A minibinder against 3-methyl-2-oxobutanoate hydroxymethyltransferase

The surface that the binder covered was made largely of loops, together with parts of several strands and helices, and it mixed charged side chains with hydrophobic ones. It belonged to 3-methyl-2-oxobutanoate hydroxymethyltransferase from Pseudomonadota. All structures and binding effects described here were computed rather than measured.

Target sequence: MKNIYTYGGQPARRNLTIDCLRRNKVAGVKMTQVSAINGDEARACEEMGIDMITISDLDYDAVRAGAPHTFITSSQTMCQYFEPQECLTAAMKAAEKGADAIFTPRGMGIVELIANEGLAVQGHVGLVPRKSTLTGGLKTFGKTAEEAMKLLDWMRRYEDAGAAAVEVECVAVEALQAINHKTSLLTHSIGAGSGGDIIFSFMEDICGDVENPPRHAKAWGDVRSIRKQLTAERDKSLTGFRTDVQSGAFPDAEHTVGMLPGEQEKLHEALAKWQPLHQ

Starting binder sequence: GEPLSDEERHALYFQARYLAAWLFAGQDGSLHRDFVDALMAVGVGDDDKGIEILEAVRRRAPLSEKRKREFLRSIGRRVSSPRARAVLRVMLR

The two are predicted to dock like this:
């Protein structure tokens, strides 16, 4: 555990800091990252010893409540932020709340803008859907030596812009293995093999909570089956309750509290004499 | 319909997760998961299953008129598959 002050000036304890991540990279110690969408998932991550959590910035409060001490990367919601100042404001707000790093899907100008405020910034390389017209479509990247060298050039640009990390998505495994030692960036591998510093997978992939998962996903459980059973049982329970209330079958005597003996008769007599309106 | 390529399915998965995070922030986690499942059904060519799931999601979490307009812009900007965009319009009904 490391004692820190958040960007917002609040004392906090963290399992890992950026310095810890960089030391682990140098030492060859692989780290884990998992997505979470709420406090319950975040709690499970922290309790099971997951090193890092990634989130939508809209979920920070819920996730931090569930995982008080785990390193959180806050992802900027791509649907909300367009102008550079909007991106910076969102990053500053996330950092003020206590996010440990900011992921941006934007270009080097936005990375530099955020990094210049002293925030740890994570960029994105490899299969990047919103850049697909620039990269020749949606494809696995780094399959040739030329592509692998272009990837390293992009990582250099992120370094020059002040980024701390990059998410490496759907890149040929040998390419990442070869180039990772030539960059100081922390590499978060998703669909790019074990050559990265941090192995990133989605909670729903890990837990088997997706019916048709992508090729790179592996499940260690079957949460989808359990979740569907829970939903069906809740639906059944609510239907039974509604039906029995409508028919008069519930509440019955077993689920009610009766008056003391003799008190019902006293009440009826009192009500017969009761006059609520004296005006 | 025809299955999307591995790369297209991966992109759709990422896009679906980002949309779900925006749409269902602070709501029941099953809405997020079902939304993603619907888009991944499109990814394997089962657009009818995707529509069926999204109809159920829409009934549980209908969008306001403001959110419908934002959603329509978002799918045009953020979803690369035309088939997935067409299926996503179920949320606008």
């Amino acid at each position: 555990m490391k004692n820190i002050y958040t960007y917002g000036g609040q004392p906090a304890r963290r399992n890992l800091t950026i310095d810890c991540l960089r030391r682990n990279k140098v030492a060859g110690v692989k780290m884990t990252q998992v997505s979470a969408i709420n406090g319950d998932e975040a709690r499970a991550c922290e309790e099971m010893g997951i090193d890092m959590i990634t989130i939508s910035d809209l979920d920070y409060d819920a996730v931090r409540a569930g995982a008080p001490h785990t390193f959180i990367t806050s992802s900027q919601t791509m649907c909300q932020y367009f102008e550079p100042q909007e991106c910076l404001t969102a990053a500053m707000k996330a950092a003020e709340k206590g996010a440990d790093a900011i992921f941006t899907p934007r270009g080097m100008g936005i990375v530099e803008l955020i990094a210049n405020e002293g925030l740890a910034v994570q960029g994105h390389v490899g299969l990047v859907p919103r850049k697909s017209t620039l990269t020749g479509g949606l494809k696995t990247f780094g399959k040739t030596a030329e592509e692998a060298m272009k990837l390293l050039d992009w990582m250099r640009r992120y370094e020059d812009a002040g980024a701390a990390a990059v998410e490496v998505e759907c890149v040929a495994v040998e390419a990442l293995q070869a180039i990772n030692h030539k960059t100081s960036l922390l590499t978060h591998s998703i669909g790019a093999g074990s050559g990265g510093d941090i192995i990133f997978s989605f909670m729903e992939d890990i837990c088997g909570d997706v019916e048709n998962p992508p090729r790179h996903a592996k499940a260690w459980g079957d949460v989808r089956s359990i979740r569907k059973q829970l939903t069906a049982e809740r639906d059944k329970s609510l239907t039974g309750f509604r039906t029995d209330v409508q028919s008069g079958a519930f509440p019955d005597a077993e689920h009610t509290v009766g008056m003391l003996p003799g008190e019902q008769e006293k009440l009826h007599e009192a009500l017969a004499k009761w006059q609520p309106l004296h005006q | 319909g025809e299955p999307l390529s591995d790369e297209e399915r991966h992109a759709l998965y990422f896009q679906a997760r980002y949309l779900a995070a925006w749409l269902f922030a602070g709501q029941d986690g099953s809405l997020h998961r079902d939304f993603v499942d619907a888009l991944m059904a499109v990814g394997v060519g089962d657009d009818d299953k995707g529509i069926e799931i999204l109809e159920a999601v829409r009934r549980r979490a209908p969008l306001s008129e403001k959110r419908k307009r934002e959603f329509l812009r978002s799918i045009g900007r953020r979803v690369s598959s035309p088939r997935a965009r067409a299926v996503l319009r179920v949320m606008l009904r």

The 93-residue binder lay against this surface mainly through its first two helices. Each mutant was compared with the template, meaning the best design up to that point.

The Y18E form of the binder was predicted to grip the target more tightly. On helix 1, the tyrosine had only grazed target F103, whereas the glutamate lay against target M78 and formed a salt bridge with R130. Pairing those charges probably outweighed the loss of a hydrogen bond between binder E7 and target T140. This mutant became the template.

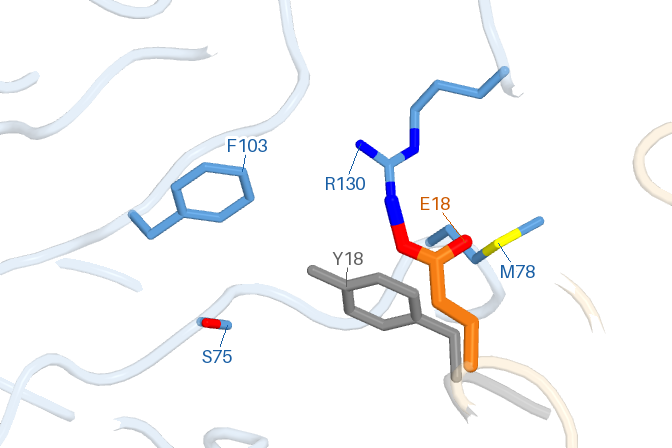
Y18E beside target S75, M78, F103 and R130, with the old side chain in gray, the new one in orange and target residues in blue. Only one of the repeated predictions is pictured each time, with dashes for its possible hydrogen bonds; the text counts only contacts that most of the models share.

For M40R, the predicted affinity came out essentially flat. This helix 2 position gave up target N212 for contact with V210 and a salt bridge to D205. Meanwhile binder Y13 lost its hold on target D205 and F202, so the arginine may simply have traded one interaction for another. The methionine stayed.

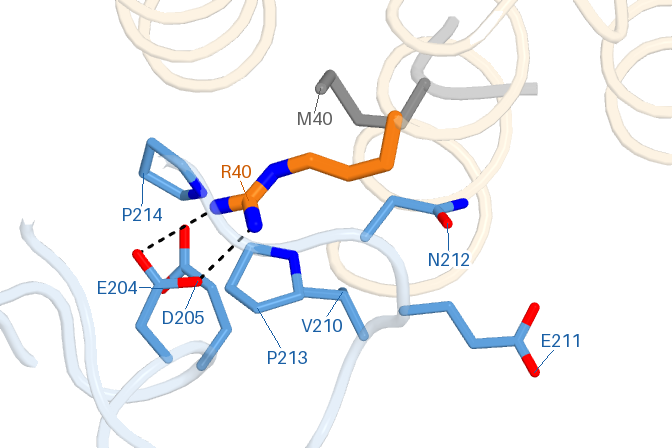
M40R with target E204, D205 and the loop from V210 to P214.

The binder bearing E8S was modelled to engage the target about as tightly as the template did. Both side chains only brushed target L138 from helix 1, which suggested there was little to gain or lose. The substitution was not kept.

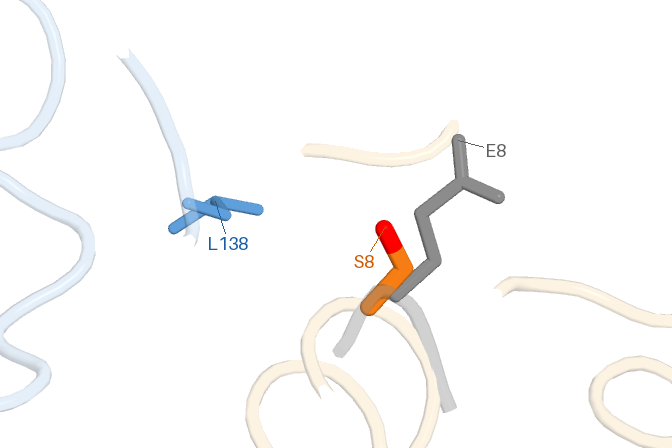
E8S beside target L138.

Set against the template, L19W was judged roughly equivalent in predicted binding. Despite its bulk, the tryptophan on helix 1 made no more than the leucine's glancing contact with target C79. Binder F14 picked up target I190 without evident benefit, and the template was unchanged.

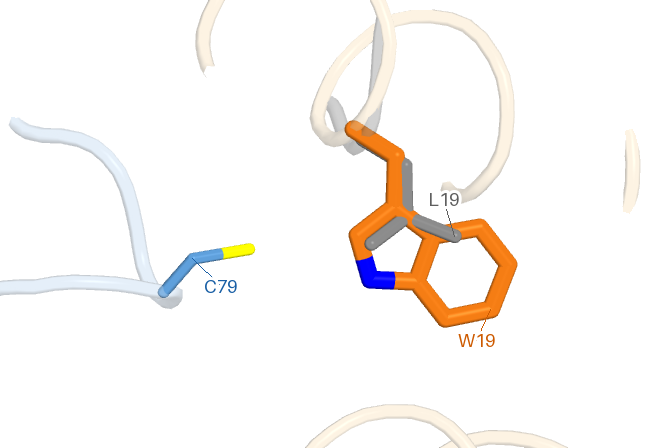
L19W beside target C79.

According to the model, D37F probably lowered affinity. The aspartate on helix 2 had formed a salt bridge with target R224 and a hydrogen bond to the backbone of E211. Phenylalanine rested against both residues but could make neither polar interaction, the likely source of the penalty. Binder D6 also lost its bridge to target R215, while D34 exchanged target K228 for R224. The aspartate was retained.

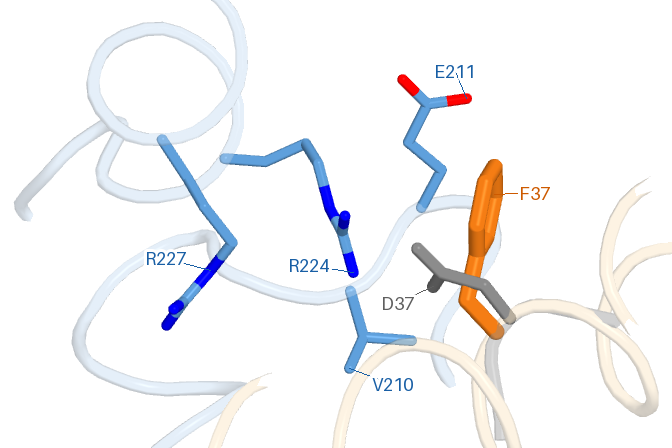
D37F among target V210, E211, R224 and R227.

The Y13R+D34E form was predicted to hold the target far less tightly. In the template, Y13 on helix 1 lay against target F202 and P214 and hydrogen-bonded to D205, while D34 on helix 2 paired with target R227 and K228. The mutant could not be placed reliably on the target, so there were no new contacts to interpret, and neither substitution could be blamed alone. Both were dropped.

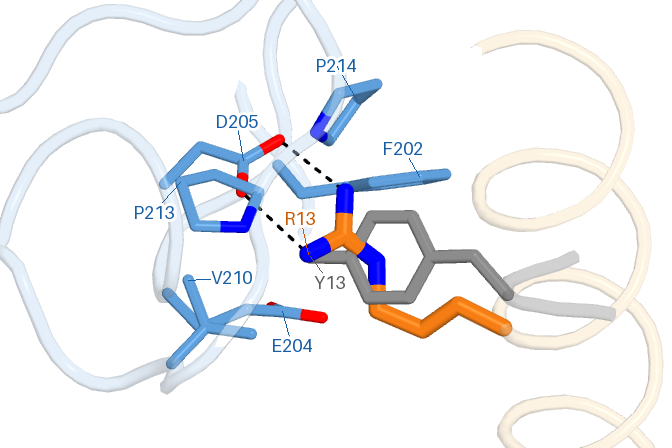
Y13R with target F202, E204, D205, V210, P213 and P214.

With R17H, the binder was expected to engage the target less tightly than the template did. From helix 1, the arginine had lain along target F202 and E204, forming a salt bridge with the latter and a hydrogen bond with S35. Histidine kept only F202. The lost polar contacts may have contributed, but so may the fit of a rigid, polar ring where an aliphatic chain had been. The arginine stayed.

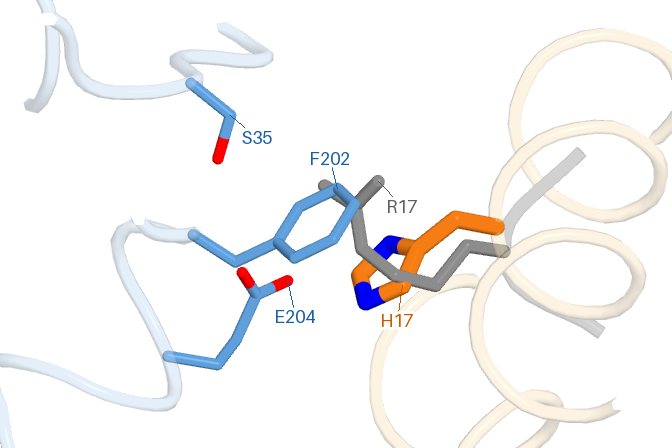
R17H with target S35, F202 and E204.

F14Y+E18L was judged far worse than the template in predicted binding. On helix 1, residue 14 left target E169 and F202 for M78 and P129, while the leucine lacked the bridge to target R130 and scarcely reached M78. Either the displaced ring or the missing charge could have been costly, and this mutant did not separate them. Neither was carried forward.

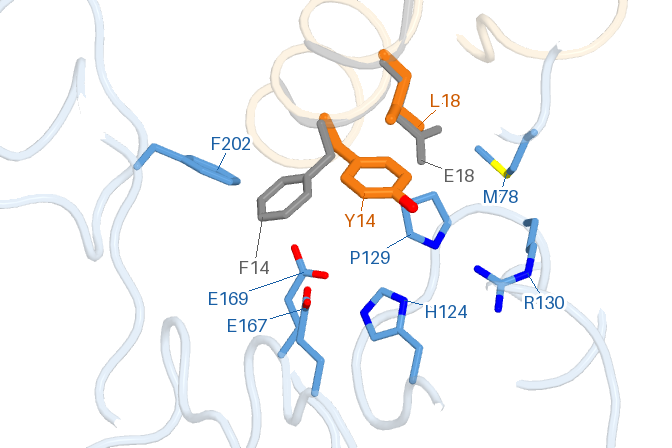
F14Y+E18L with target M78, H124, P129, R130, E167, E169 and F202.

The model indicated that V36I probably raised affinity. The valine on helix 2 had made no consistent contact, but isoleucine, one carbon larger, reached target V210. Binder Y13 also gained contact with V210, and F14 with target I190, although R33 lost target I37. Closer hydrophobic packing seemed the likeliest explanation, and V36I joined Y18E in the template.

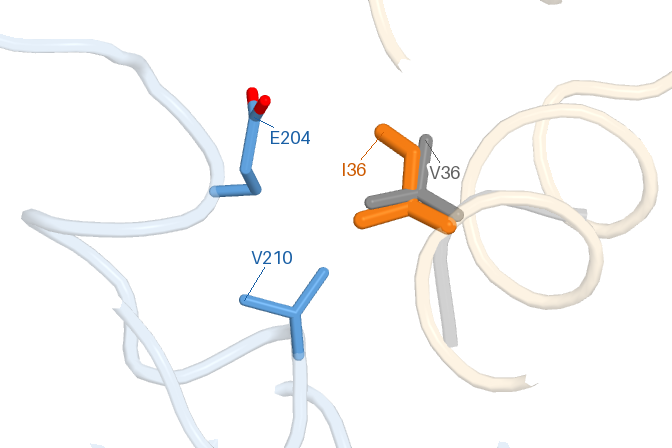
V36I beside target E204 and V210.

The R33K form was predicted to grip less tightly. The arginine on helix 2 had bridged three target carboxylates, E41, E204 and D209. Lysine stayed among the same neighbours but bridged only E41, presumably because a single amino group could not span the cluster as the broad guanidinium group had. The substitution was discarded.

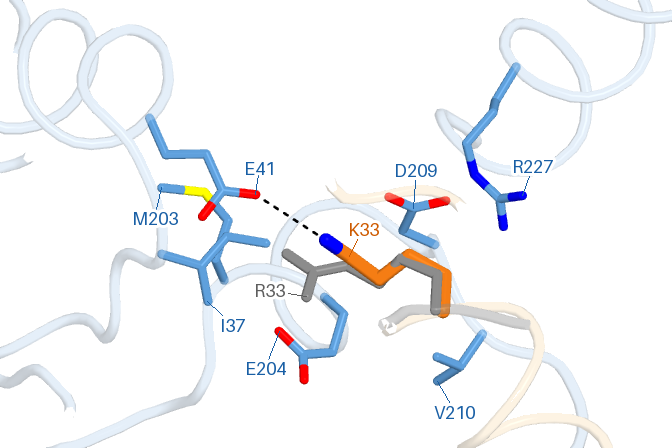
R33K among target residues including E41, E204, D209 and R227.

For R17M+S30D, computed affinity stayed about level. Methionine preserved the packing against target F202 and E204 but gave up the salt bridge and the hydrogen bond to S35. On helix 2, where serine had hardly met target R227, aspartate formed a salt bridge with it and a hydrogen bond with T231. A gain may have offset a loss, or both may have been small. The template was left as it was.

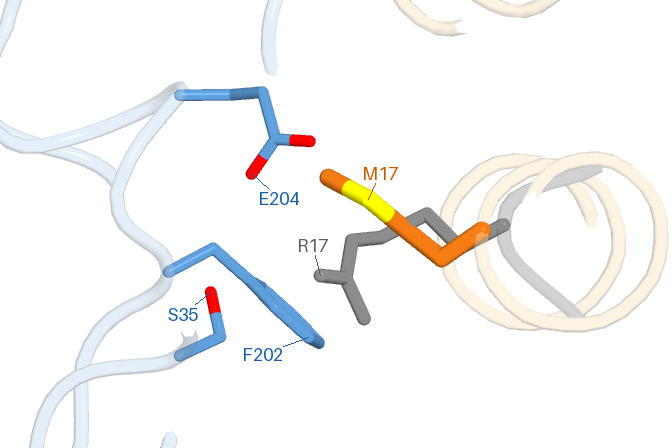
R17M with target S35, F202 and E204.

The binder carrying Y13H was modelled to engage the target more weakly than the template. Histidine still touched target F202 and P214 but lost V210 and the hydrogen bond to D205. Next door, binder F14 moved off target E169, I190 and F202 and onto H124. The tyrosine, which was kept, may therefore have helped to seat its neighbour as well as making contacts of its own.

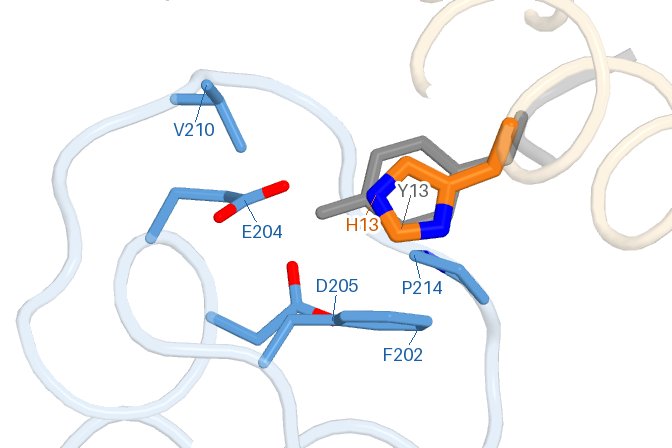
Y13H with target F202, E204, D205, V210 and P214.

Compared with the template, V44Y was judged about equal in predicted binding. Either side chain on helix 2 rested against target N212. Small shifts elsewhere ran both ways, with binder Y13 gaining target P213 and binder H10 losing target H216. The larger ring found no additional partner and was not adopted.

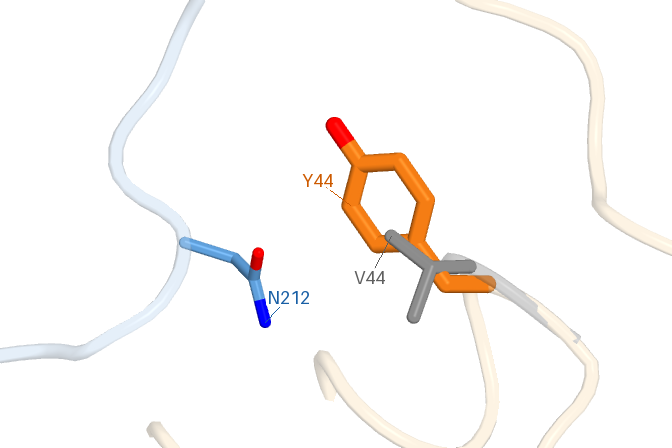
V44Y beside target N212.

By the model's account, G29V+S74A probably increased affinity. The glycine on helix 2 had only skimmed target I37, and valine supplied a hydrophobic side chain to lie against it. On helix 4, residue 74 remained at the edge of contact with target C79. The contacts pointed toward the valine, but alanine generally favors a helix, and neither substitution was tested alone. Both entered the template.

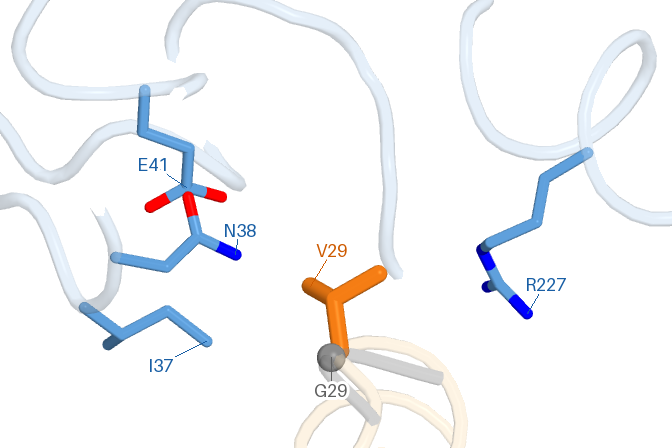
G29V with target I37, N38, E41 and R227.

The R17I+D37E form was predicted to grip about as tightly as the template. Glutamate preserved the aspartate's bridge to target R224 and its hydrogen bond to the E211 backbone, adding some packing on E211. Isoleucine kept only target F202, and binder H10 lost its hydrogen bond to target E169. Histidine at position 17 had kept that same lone contact and fared worse, so either an aliphatic side chain suited the site better or D37E compensated. The pair was not carried forward.

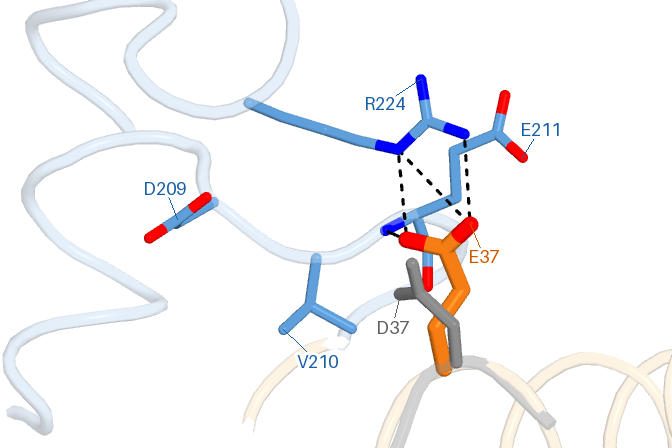
D37E with target D209, V210, E211 and R224.

The best design overall was Y18E+G29V+V36I+S74A. It ranked far above the starting binder in predicted binding, and its interface was modelled with confidence.

Final binder sequence: GEPLSDEERHALYFQARELAAWLFAGQDVSLHRDFIDALMAVGVGDDDKGIEILEAVRRRAPLSEKRKREFLRAIGRRVSSPRARAVLRVMLR

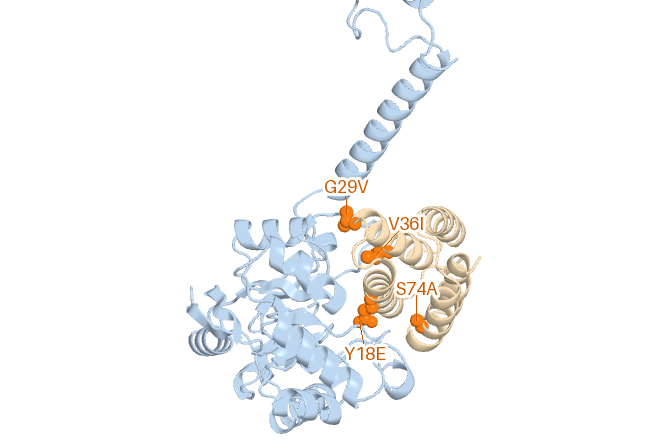
The final complex, with the target in pale blue, the binder in pale orange and the side chains that differ from the start as orange spheres.

On binder helix 1, the predictions favored tyrosine at 13, packed among target F202, V210 and P214 and bonded to D205, and glutamate at 18, facing target R130. Phenylalanine at 14 also lay against target F202, though it was never varied alone. Arginine suited position 17, where methionine and isoleucine were tolerated in double mutants. Binder D6, E7 and H10 made further polar contacts but were not tested.

On helix 2, the predictions favored arginine at 33 for the target's acidic cluster, a carboxylate at 37 opposite target R224, and isoleucine at 36 against target V210. Valine at 29, against target I37, was favored together with alanine at 74, and binder D34 paired with target R227 and K228. Changes at 8, 19, 40 and 44 brought no predicted gain. The substitutions to avoid, on these predictions, were histidine at 13 or 17, lysine at 33, phenylalanine at 37 and, above all, the pairs Y13R+D34E and F14Y+E18L.